Designing a minibinder against a peptidoglycan-binding protein from Sphingomonas

The target is a peptidoglycan-binding protein from Sphingomonas, possibly a single domain of it.

Target sequence: MMIAMPVGARRPNRATDVRTIQSLLNNARHRVAGQELLREDGIFGPRTAAAIKRYQLQVLRLSRPDGVVDPGGPTLRMLTLTGRGDASGRHPRPRTPPRPSPRPADVHPASETGQGAPIALRSNGVDRHGISDASYIDMARRLNCEVAAIRSVVETELAVVKAFDEQGRPRILFERHKFHYHTRGRFDASDPDLSHPKWGGHGKLSAQYPKLERAMRLDRIAALKSASWGAFQILGENHVQAGHATVDSFVTAMKSGIGAQAEAFVSFVLADRRLLAALRQRNWAVFARIYNGPAYRDHDYDGRMRANYQRFANGG

Starting binder sequence: MDITFSQFLMSSMEGSKGDSEDELAKKFDKAVEEYSEKAEAEGLNAEELLSHSRRLPFLVFEIFQ

Predicted starting complex, target first:
């Protein structure tokens, strides 16, 4: 559960739970007219109370908002989806859910690595990425999906972005439009390469950590939220969905190894009912469209996932 | 838009194999700017069209470097 106890007037208001709700409300700020950025201090006060009621009124369309967020309740489920943030930082319109794609045939195409090599166990059941068979079994149990299904997704994502750079740091991409969003544009004029309302301006890969370090000197928490982290490229702003109450806990996990990066990815999928349903149904097109983006066919993400699944389901 | 940003980018960067990291980054940034201008001229939300391209910066350097 992302929160342990209810948050609201005359509710327990545990500091971690309040901080979680404040983070989700801030990420969803663009969906709520009149909503100001909340301090993520874990203190339930009038601004947090009003933000919950505005969210319930404007996003959930409740006629009688109660201002309470219950564990496993409808407000928390919707906050988890909309508080995830998107790359634009703008006011996107709600969209119709995608239709499920037909199941793929039983054809067994070659691996996405372009070599068709089987997934070989390395010493004691650890794959070439450093993820154990026991870890994949635990991931599949948590996701309530086939082991071959989660292995397929992990293999597909790890073929594109490495977990760590040559200096042993988690691979990052700094997103200046996210830094603009999380700082309300305070640094747009002084630091346009770090803060800008529009997507882009990434620069070279070798500049990403220097940019992050500069941004951290301006606003440390906003900077950490504004980068995508590790092999799965999870935005720091999605640390709650990734199973971390703070962005600091999330970043520590990204630094610690591929195992922790994969665990964060599993939590991220669990937090999105559409991703989870697509994974369980082996709807690779829907999974890739949601996770990799609407242009997923251009790099054959769904075809790679289908091929990897068939390979792993057949003993690889 | 007639084509996705990924398709536009690959066309824009034809012949870039072996370019330096700086050259690739400049071409990438230019392609983003040009695609955004075209999308806005068509009344489309450029940020939505670009926002799901998180892995594309990594793919560009992998493909052309």
């Amino acid at each position: 559960m992302m929160i342990a106890m209810p948050v609201g007037a005359r509710r327990p208001n545990r500091a971690t739970d309040v901080r979680t709700i404040q983070s989700l409300l801030n990420n969803a700020r663009h969906r709520v007219a009149g909503q100001e950025l909340l301090r993520e201090d874990g203190i339930f006060g009038p601004r947090t109370a009003a933000a919950i009621k505005r969210y319930q009124l404007q996003v959930l369309r409740l006629s009688r908002p109660d201002g309470v967020v219950d564990p496993g309740g409808p407000t928390l489920r919707m906050l988890t989806l909309t508080g995830r943030g998107d790359a634009s930082g703008r006011h996107p319109r709600p969209r119709t859910p995608p239709r499920p794609s037909p199941r793929p045939a039983d054809v067994h195409p070659a691996s996405e690595t372009g070599q068709g090599a089987p997934i070989a166990l390395r010493s004691n059941g650890v794959d070439r990425h450093g993820i154990s068979d026991a870890s994949y079994i635990d991931m599949a149990r948590r996701l309530n999906c086939e082991v071959a299904a989660i292995r397929s997704v992990v293999e597909t994502e790890l073929a594109v972005v490495k977990a760590f750079d040559e200096q042993g740091r988690p691979r990052i991409l700094f997103e200046r439009h996210k830094f603009h969003y999380h700082t309300r544009g305070r640094f747009d004029a002084s630091d346009p390469d770090l803060s800008h309302p529009k997507w882009g301006g990434h620069g070279k890969l070798s500049a990403q950590y220097p940019k992050l370090e500069r941004a951290m000197r301006l606003d440390r928490i906003a900077a950490l939220k504004s980068a995508s982290w590790g092999a799965f490229q999870i935005l720091g702003e999605n640390h709650v969905q990734a199973g971390h109450a703070t962005v600091d806990s999330f970043v520590t996990a990204m630094k610690s190894g591929i195992g922790a990066q994969a665990e964060a990815f599993v939590s991220f999928v669990l937090a999105d009912r559409r991703l989870l349903a697509a994974l369980r149904q082996r709807n690779w097109a829907v999974f890739a469209r949601i996770y990799n983006g609407p242009a997923y066919r251009d790099h054959d993400y769904d075809g790679r996932m289908r091929a990897n699944y068939q390979r792993f389901a057949n003993g690889g | 838009m007639d084509i996705t940003f990924s398709q536009f980018l690959m066309s824009s960067m034809e012949g870039s194999k072996g370019d330096s990291e700086d050259e690739l980054a400049k071409k990438f940034d230019k392609a983003v700017e040009e695609y955004s201008e075209k999308a806005e001229a068509e009344g489309l939300n450029a940020e939505e069209l670009l926002s799901h391209s998180r892995r594309l910066p990594f793919l560009v350097f992998e493909i052309f470097q």

Every structure and every binding outcome described here is computed; none has been measured.

The first step makes one change to the starting design, p.Val32Thr, in the binder's helix 2. Predicted binding is unchanged, and the starting design stays the incumbent. Val32 packs against the target's Trp199, and Thr32 does the same. Nearby, the binder's Asp29 gains a hydrogen bond to the backbone of His202, and its Glu47 reaches His177. Valine and threonine are close in size, which probably explains why the swap matters so little.

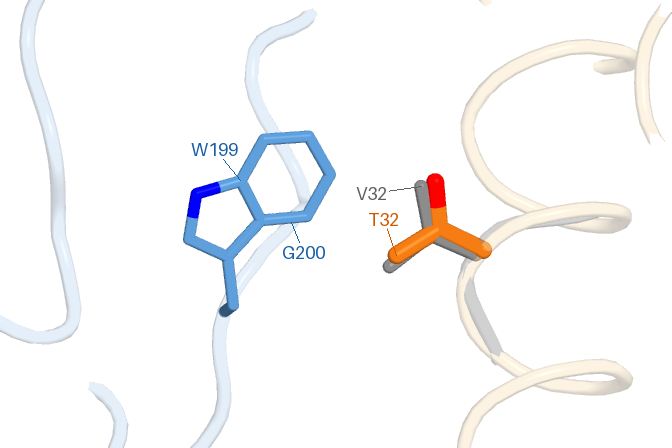
Close-up of p.Val32Thr, with the old side chain gray, the new one orange and the target's Trp199 and Gly200 blue; the old binder is laid onto the new pose. The close-ups each come from a single predicted structure, whose polar contacts are dashed; the description keeps to bonds found in a majority of the models.

The next step is p.Glu48Lys, in helix 3 of the binder. This change is predicted to be tolerated, no better and no worse than the incumbent, which is kept. Glu48 only grazes the target's Arg93, and Lys48 finds no lasting partner; the binder's Ser53 also loses its contact with Trp199. Reversing a charge likely costs little where the side chain has so little to interact with.

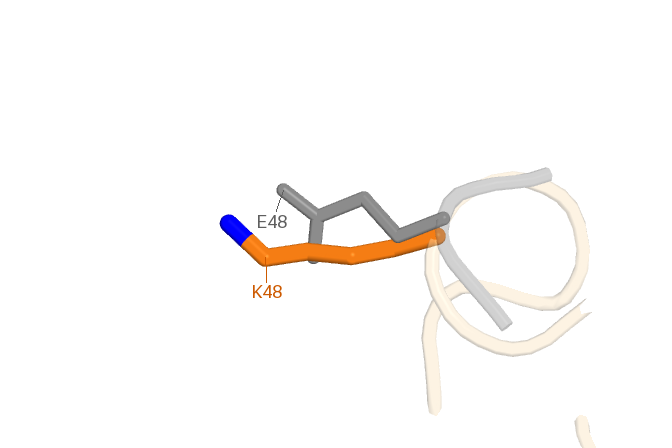
Close-up of p.Glu48Lys, with the old binder laid onto the new pose and no target residue close enough to be drawn.

Three changes come together in the following step: p.Asp29Tyr and p.Glu40Asp in helix 2, and p.Leu50Ile in helix 3. The trio comes out behind in the prediction and is dropped. Asp40 keeps the salt bridge to the target's Lys198, and Ile50 still packs on Trp199. Tyr29 trades contact with Gly201 for Leu173 and His202. The whole binder shifts: Ser6 and Glu21 gain polar contacts with Asp298 and Arg171, while Thr4 leaves Ala295 and Gln7 loses its hydrogen bond to Asp298. The bulk of tyrosine may drive the shift, but the step cannot separate the three.

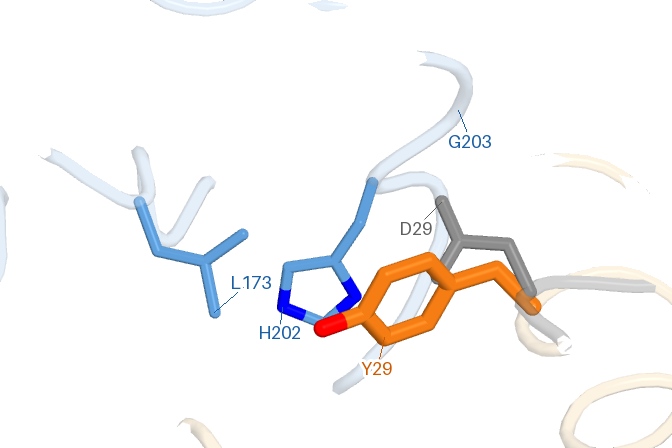
Close-up of p.Asp29Tyr near the target's Leu173, His202 and Gly203, with the old binder laid onto the new pose.

Now p.Phe58Leu is tried alone, in helix 4. It is predicted to bind far better than the starting design, and Leu58 is carried forward in a new incumbent. Phe58 sits against the target's Val161, Arg171, Leu173, Leu205 and Gln233; Leu58 keeps all of these except Leu205, which the binder's Glu21 now touches instead. Pro57 also gains contact with Trp199, while Thr4, Asp29 and His52 each lose a contact. A plausible reading is that the smaller side chain still fills this greasy patch and lets its neighbors settle closer, though the contacts alone do not account for so large a gain.

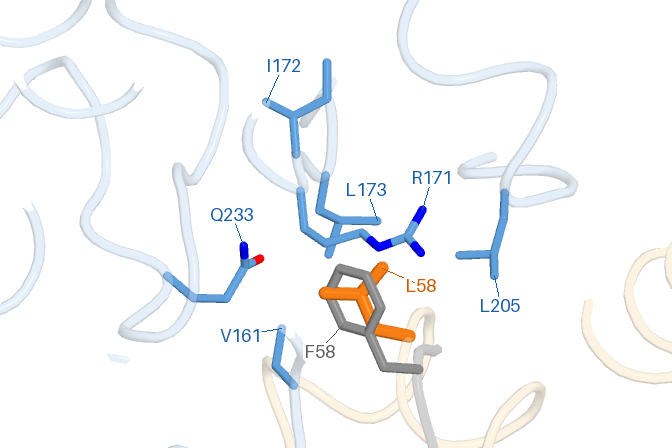
Close-up of p.Phe58Leu beside the target's Val161, Arg171, Ile172, Leu173, Leu205 and Gln233.

On that background, the next step combines p.Asp22Ser in helix 2 with p.Glu47Leu and p.Leu50Lys in helix 3. Predicted binding is greatly reduced, and the incumbent stands. In the incumbent, Asp22 forms a salt bridge with the target's Lys204, Glu47 packs on Lys198 and Trp199 and hydrogen-bonds to the backbone of Trp199, and Leu50 packs on Trp199. The variant yields no reliable model, so its new contacts are unknown. Removing two acids that sit near lysines is a likely part of the trouble, but the shares cannot be divided.

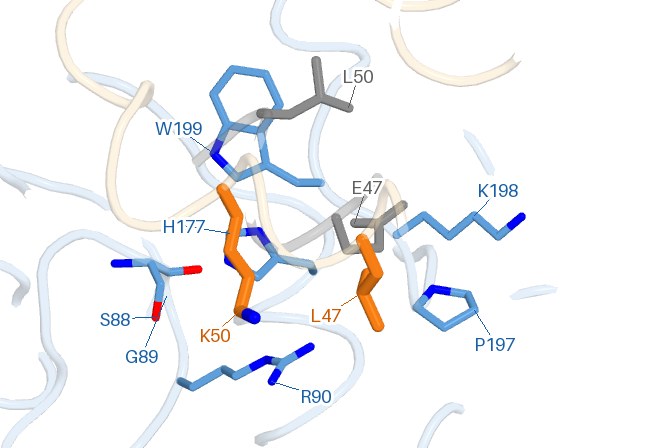
Close-up of p.Glu47Leu and p.Leu50Lys around the target's His177, Pro197, Lys198 and Trp199, with the variant laid onto the earlier design's pose.

The change p.Ser53Tyr lies in the loop before helix 4. It comes out behind the incumbent in the prediction and is not kept. Ser53 hardly meets the target's Ala295, whereas Tyr53 packs on it and hydrogen-bonds to Asp298. In exchange, Ser6 loses its hydrogen bond to His299 and Gln7 loses its contacts with Asp298. The large newcomer probably displaces partners that were already serving this corner.

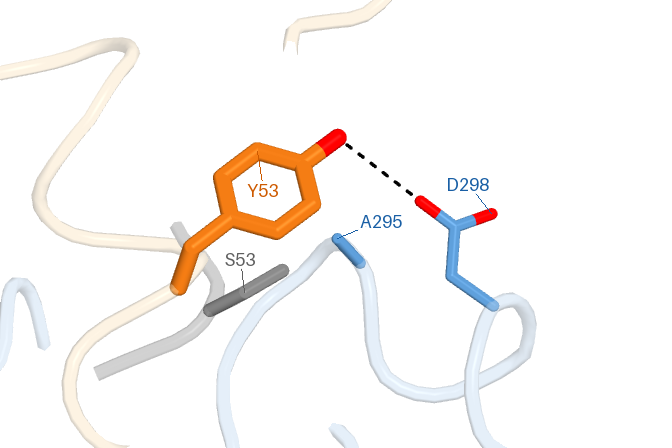
Close-up of p.Ser53Tyr with the target's Ala295 and Asp298.

In helix 4, p.Leu56Asn is tested next. Predicted binding is weaker, so Leu56 stays. Leucine makes only marginal contact with the target's His299, and Asn56 hydrogen-bonds to it. However, Ser6 gives up its own hydrogen bond to that histidine, and Arg54 loses one to the backbone of Gln233. The new bond seems to replace existing ones rather than add to them.

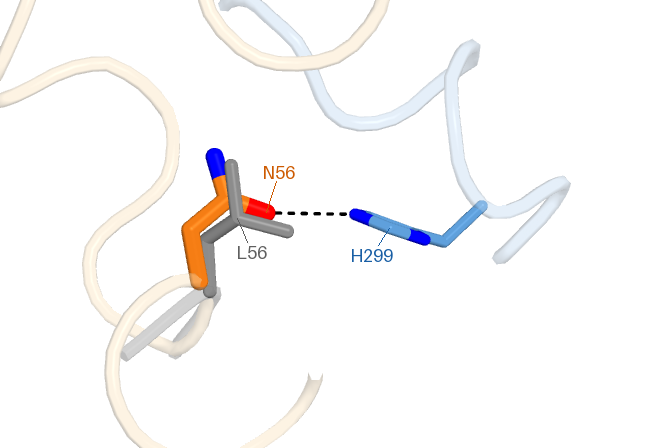
Close-up of p.Leu56Asn with the target's His299.

The next step, p.Glu21Leu, is a single change in helix 2. It is predicted to be severely damaging, and Glu21 is retained. Glu21 packs on the target's Lys204 and Leu205 and hydrogen-bonds to both the side chain and the backbone of Ser206; Leu21 keeps only the packing on Lys204. Leucine has neither the charge to suit a lysine nor any way to hydrogen-bond through its side chain, which fits the size of the loss.

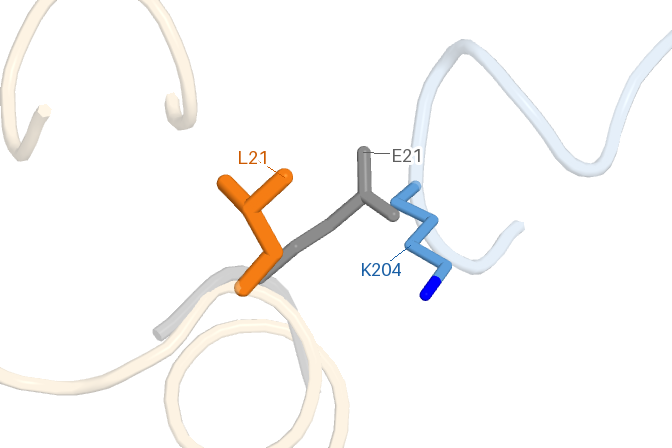
Close-up of p.Glu21Leu with the target's Lys204, the old binder laid onto the new pose.

At the end of helix 3 comes p.Ser51Glu. Predicted binding is essentially level with the incumbent, which remains in place. Ser51 packs on the target's Ser88; Glu51 instead hydrogen-bonds to His177 and packs on Trp199. One modest set of contacts appears to be exchanged for another.

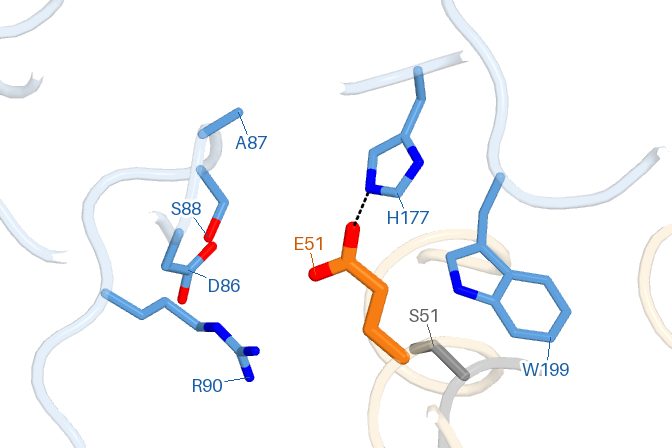
Close-up of p.Ser51Glu near the target's Ser88, Arg90, His177 and Trp199.

Another trio follows: p.Ala25Phe in helix 2, with p.Pro57Leu and p.Glu62Asp in helix 4. It is predicted to bind far worse than the incumbent and goes no further. Ala25 lies against the target's Gly203 and Lys204, Pro57 against Leu173, Trp199 and His202, and Glu62 just reaches Val160. No trustworthy arrangement emerges for the variant. Phenylalanine may be too large for the place alanine occupies, although the other changes could contribute.

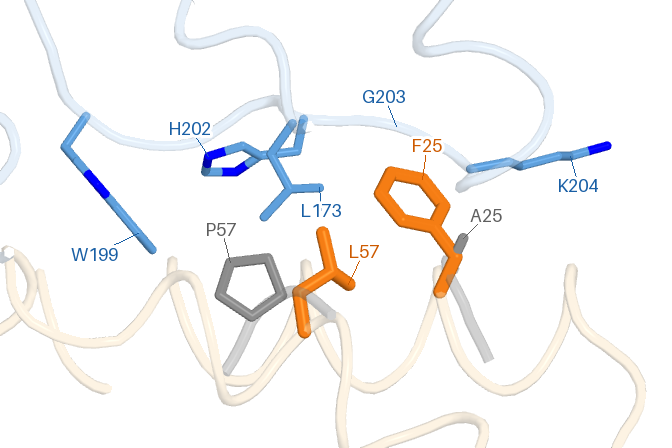
Close-up of p.Ala25Phe and p.Pro57Leu near the target's Leu173, Trp199, His202, Gly203 and Lys204.

The next combination is p.Ser6Ile in helix 1, p.Ser53Leu in the loop and p.Arg55His in helix 4. Predicted binding is much weaker, and the incumbent is unchanged. Ile6 still packs on the target's Asp298 but loses the hydrogen bond to His299. Leu53 gains packing on Asn292, Ala295 and Tyr301. Arg55 had a salt bridge with Glu157 and a hydrogen bond to the backbone of Phe232; His55 touches Val161 and Gln233 instead. The binder moves, and Gln7 and Glu47 lose contacts. Losing the arginine's firm positive charge opposite Glu157 is a likely cost, but not an isolated one.

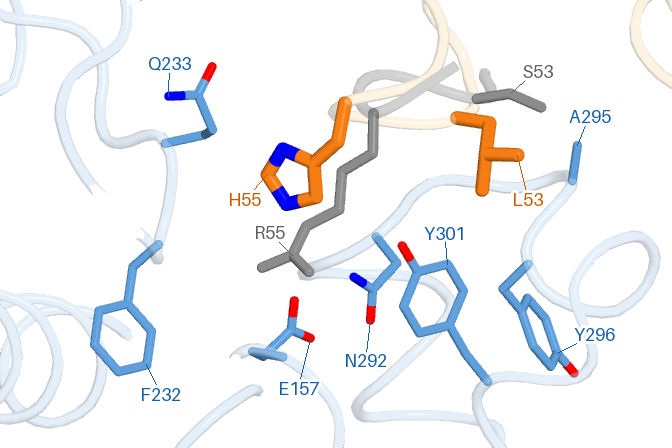
Close-up of p.Ser53Leu and p.Arg55His near the target's Glu157, Phe232, Gln233, Asn292, Ala295 and Tyr301, with the old binder laid onto the new pose.

Then p.Ala39Leu in helix 2 is joined by p.Pro57Ile and p.Ile63Leu in helix 4. The set falls far behind in the prediction and is discarded. Position 39 has no steady target contact before or after, and Ile63's slight touch on His299 disappears. Ile57 keeps Leu173 and His202 but loses Trp199, and Gln7 loses its contacts with Asp298. Ser6, Glu21 and His52 pick up contacts elsewhere. These differences do not readily explain so large a drop.

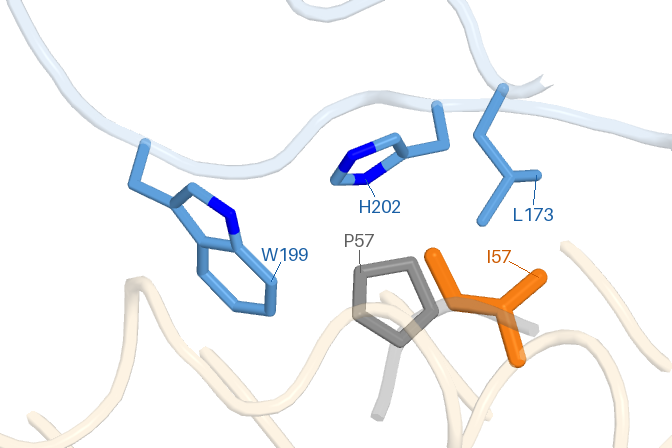
Close-up of p.Pro57Ile with the target's Leu173, Trp199 and His202.

The following step brings p.Glu21Pro in helix 2, p.Ser51Arg in helix 3 and p.Phe61Tyr in helix 4. It is predicted to be highly damaging, and none of the three is adopted. The incumbent's Glu21 serves Lys204, Leu205 and Ser206, Ser51 packs on Ser88, and Phe61 packs on Lys204 and Leu205. The model of the variant is too uncertain to read contacts from. Proline commonly disrupts helices and cannot replace glutamate's charge, so it is a strong suspect, though not a proven one.

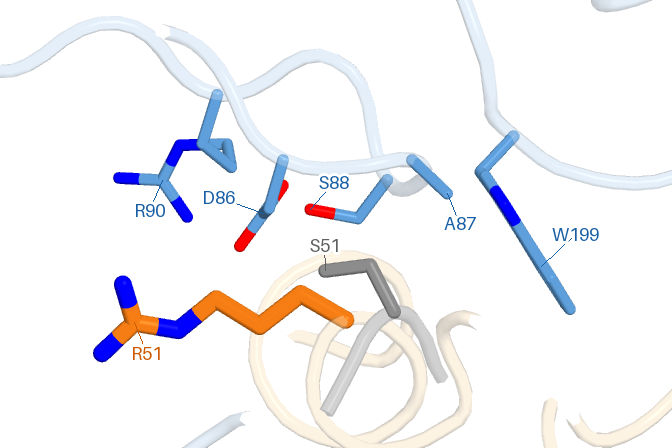
Close-up of p.Ser51Arg near the target's Asp86, Ser88, Arg90 and Trp199.

Next, p.Glu47Asn in helix 3 is combined with p.Leu56Asp and p.Leu59Ile in helix 4. Together they come out ahead in the prediction, by a clear margin, and all three are carried forward. Asn47 keeps the packing on the target's Lys198 and Trp199 and hydrogen-bonds to the backbone of Pro197 as well as Trp199. Asp56 gains a hydrogen bond to His299, while Ser6 loses its own and Gln7 gives up packing on Asp298. Ile59 still packs on Val160 and His299. The added polar contacts may explain the gain, but no single change can claim it.

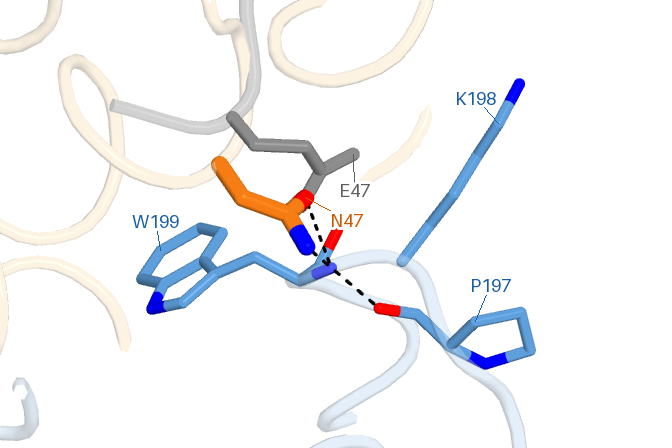
Close-up of p.Glu47Asn with the target's Pro197, Lys198 and Trp199.

That design is the overall best: the starting binder with p.Glu47Asn, p.Leu56Asp, p.Phe58Leu and p.Leu59Ile. It is predicted to bind far better than the start.

Final binder sequence: MDITFSQFLMSSMEGSKGDSEDELAKKFDKAVEEYSEKAEAEGLNANELLSHSRRDPLIVFEIFQ

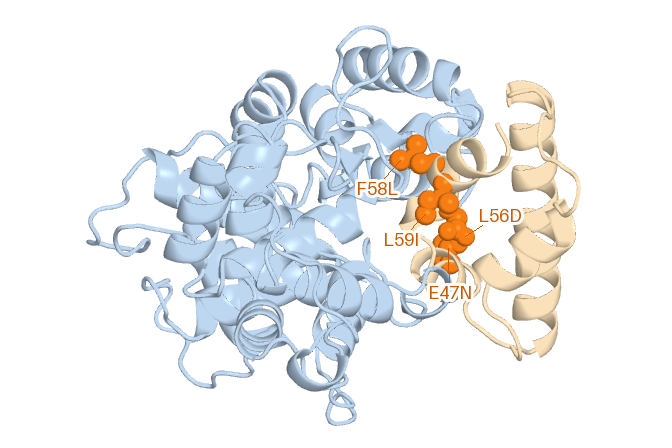
The whole final complex, with the target pale blue, the binder pale orange and the side chains that differ from the start as orange spheres.

What the predictions favor is a binder that surrounds the target's Trp199 with modest nonpolar side chains: Phe28, Val32, Leu50 and Pro57. Threonine is tolerated at 32, while changes at 50 and 57 appear only in combinations that fare worse. Around this center, the target's lysines call for acids, with Glu40 facing Lys198 and Glu21 and Asp22 facing Lys204. Glu21 has the clearest support, since leucine alone there is costly. Arg55 suits Glu157, and a polar residue at 47 can reach the backbone of Pro197 and Trp199. The patch formed by Val161, Leu173 and neighboring residues prefers leucine to phenylalanine at 58. Near Asp298 and His299, small polar residues such as Thr4, Ser6 and Gln7 serve well, and tyrosine at 53 is best avoided. Position 56 remains open: asparagine alone is unfavorable, while aspartate succeeds only in company. Positions 48 and 51 offer little leverage. It also seems wise to avoid bulk at 25 and proline at 21, though both cautions rest on combined changes.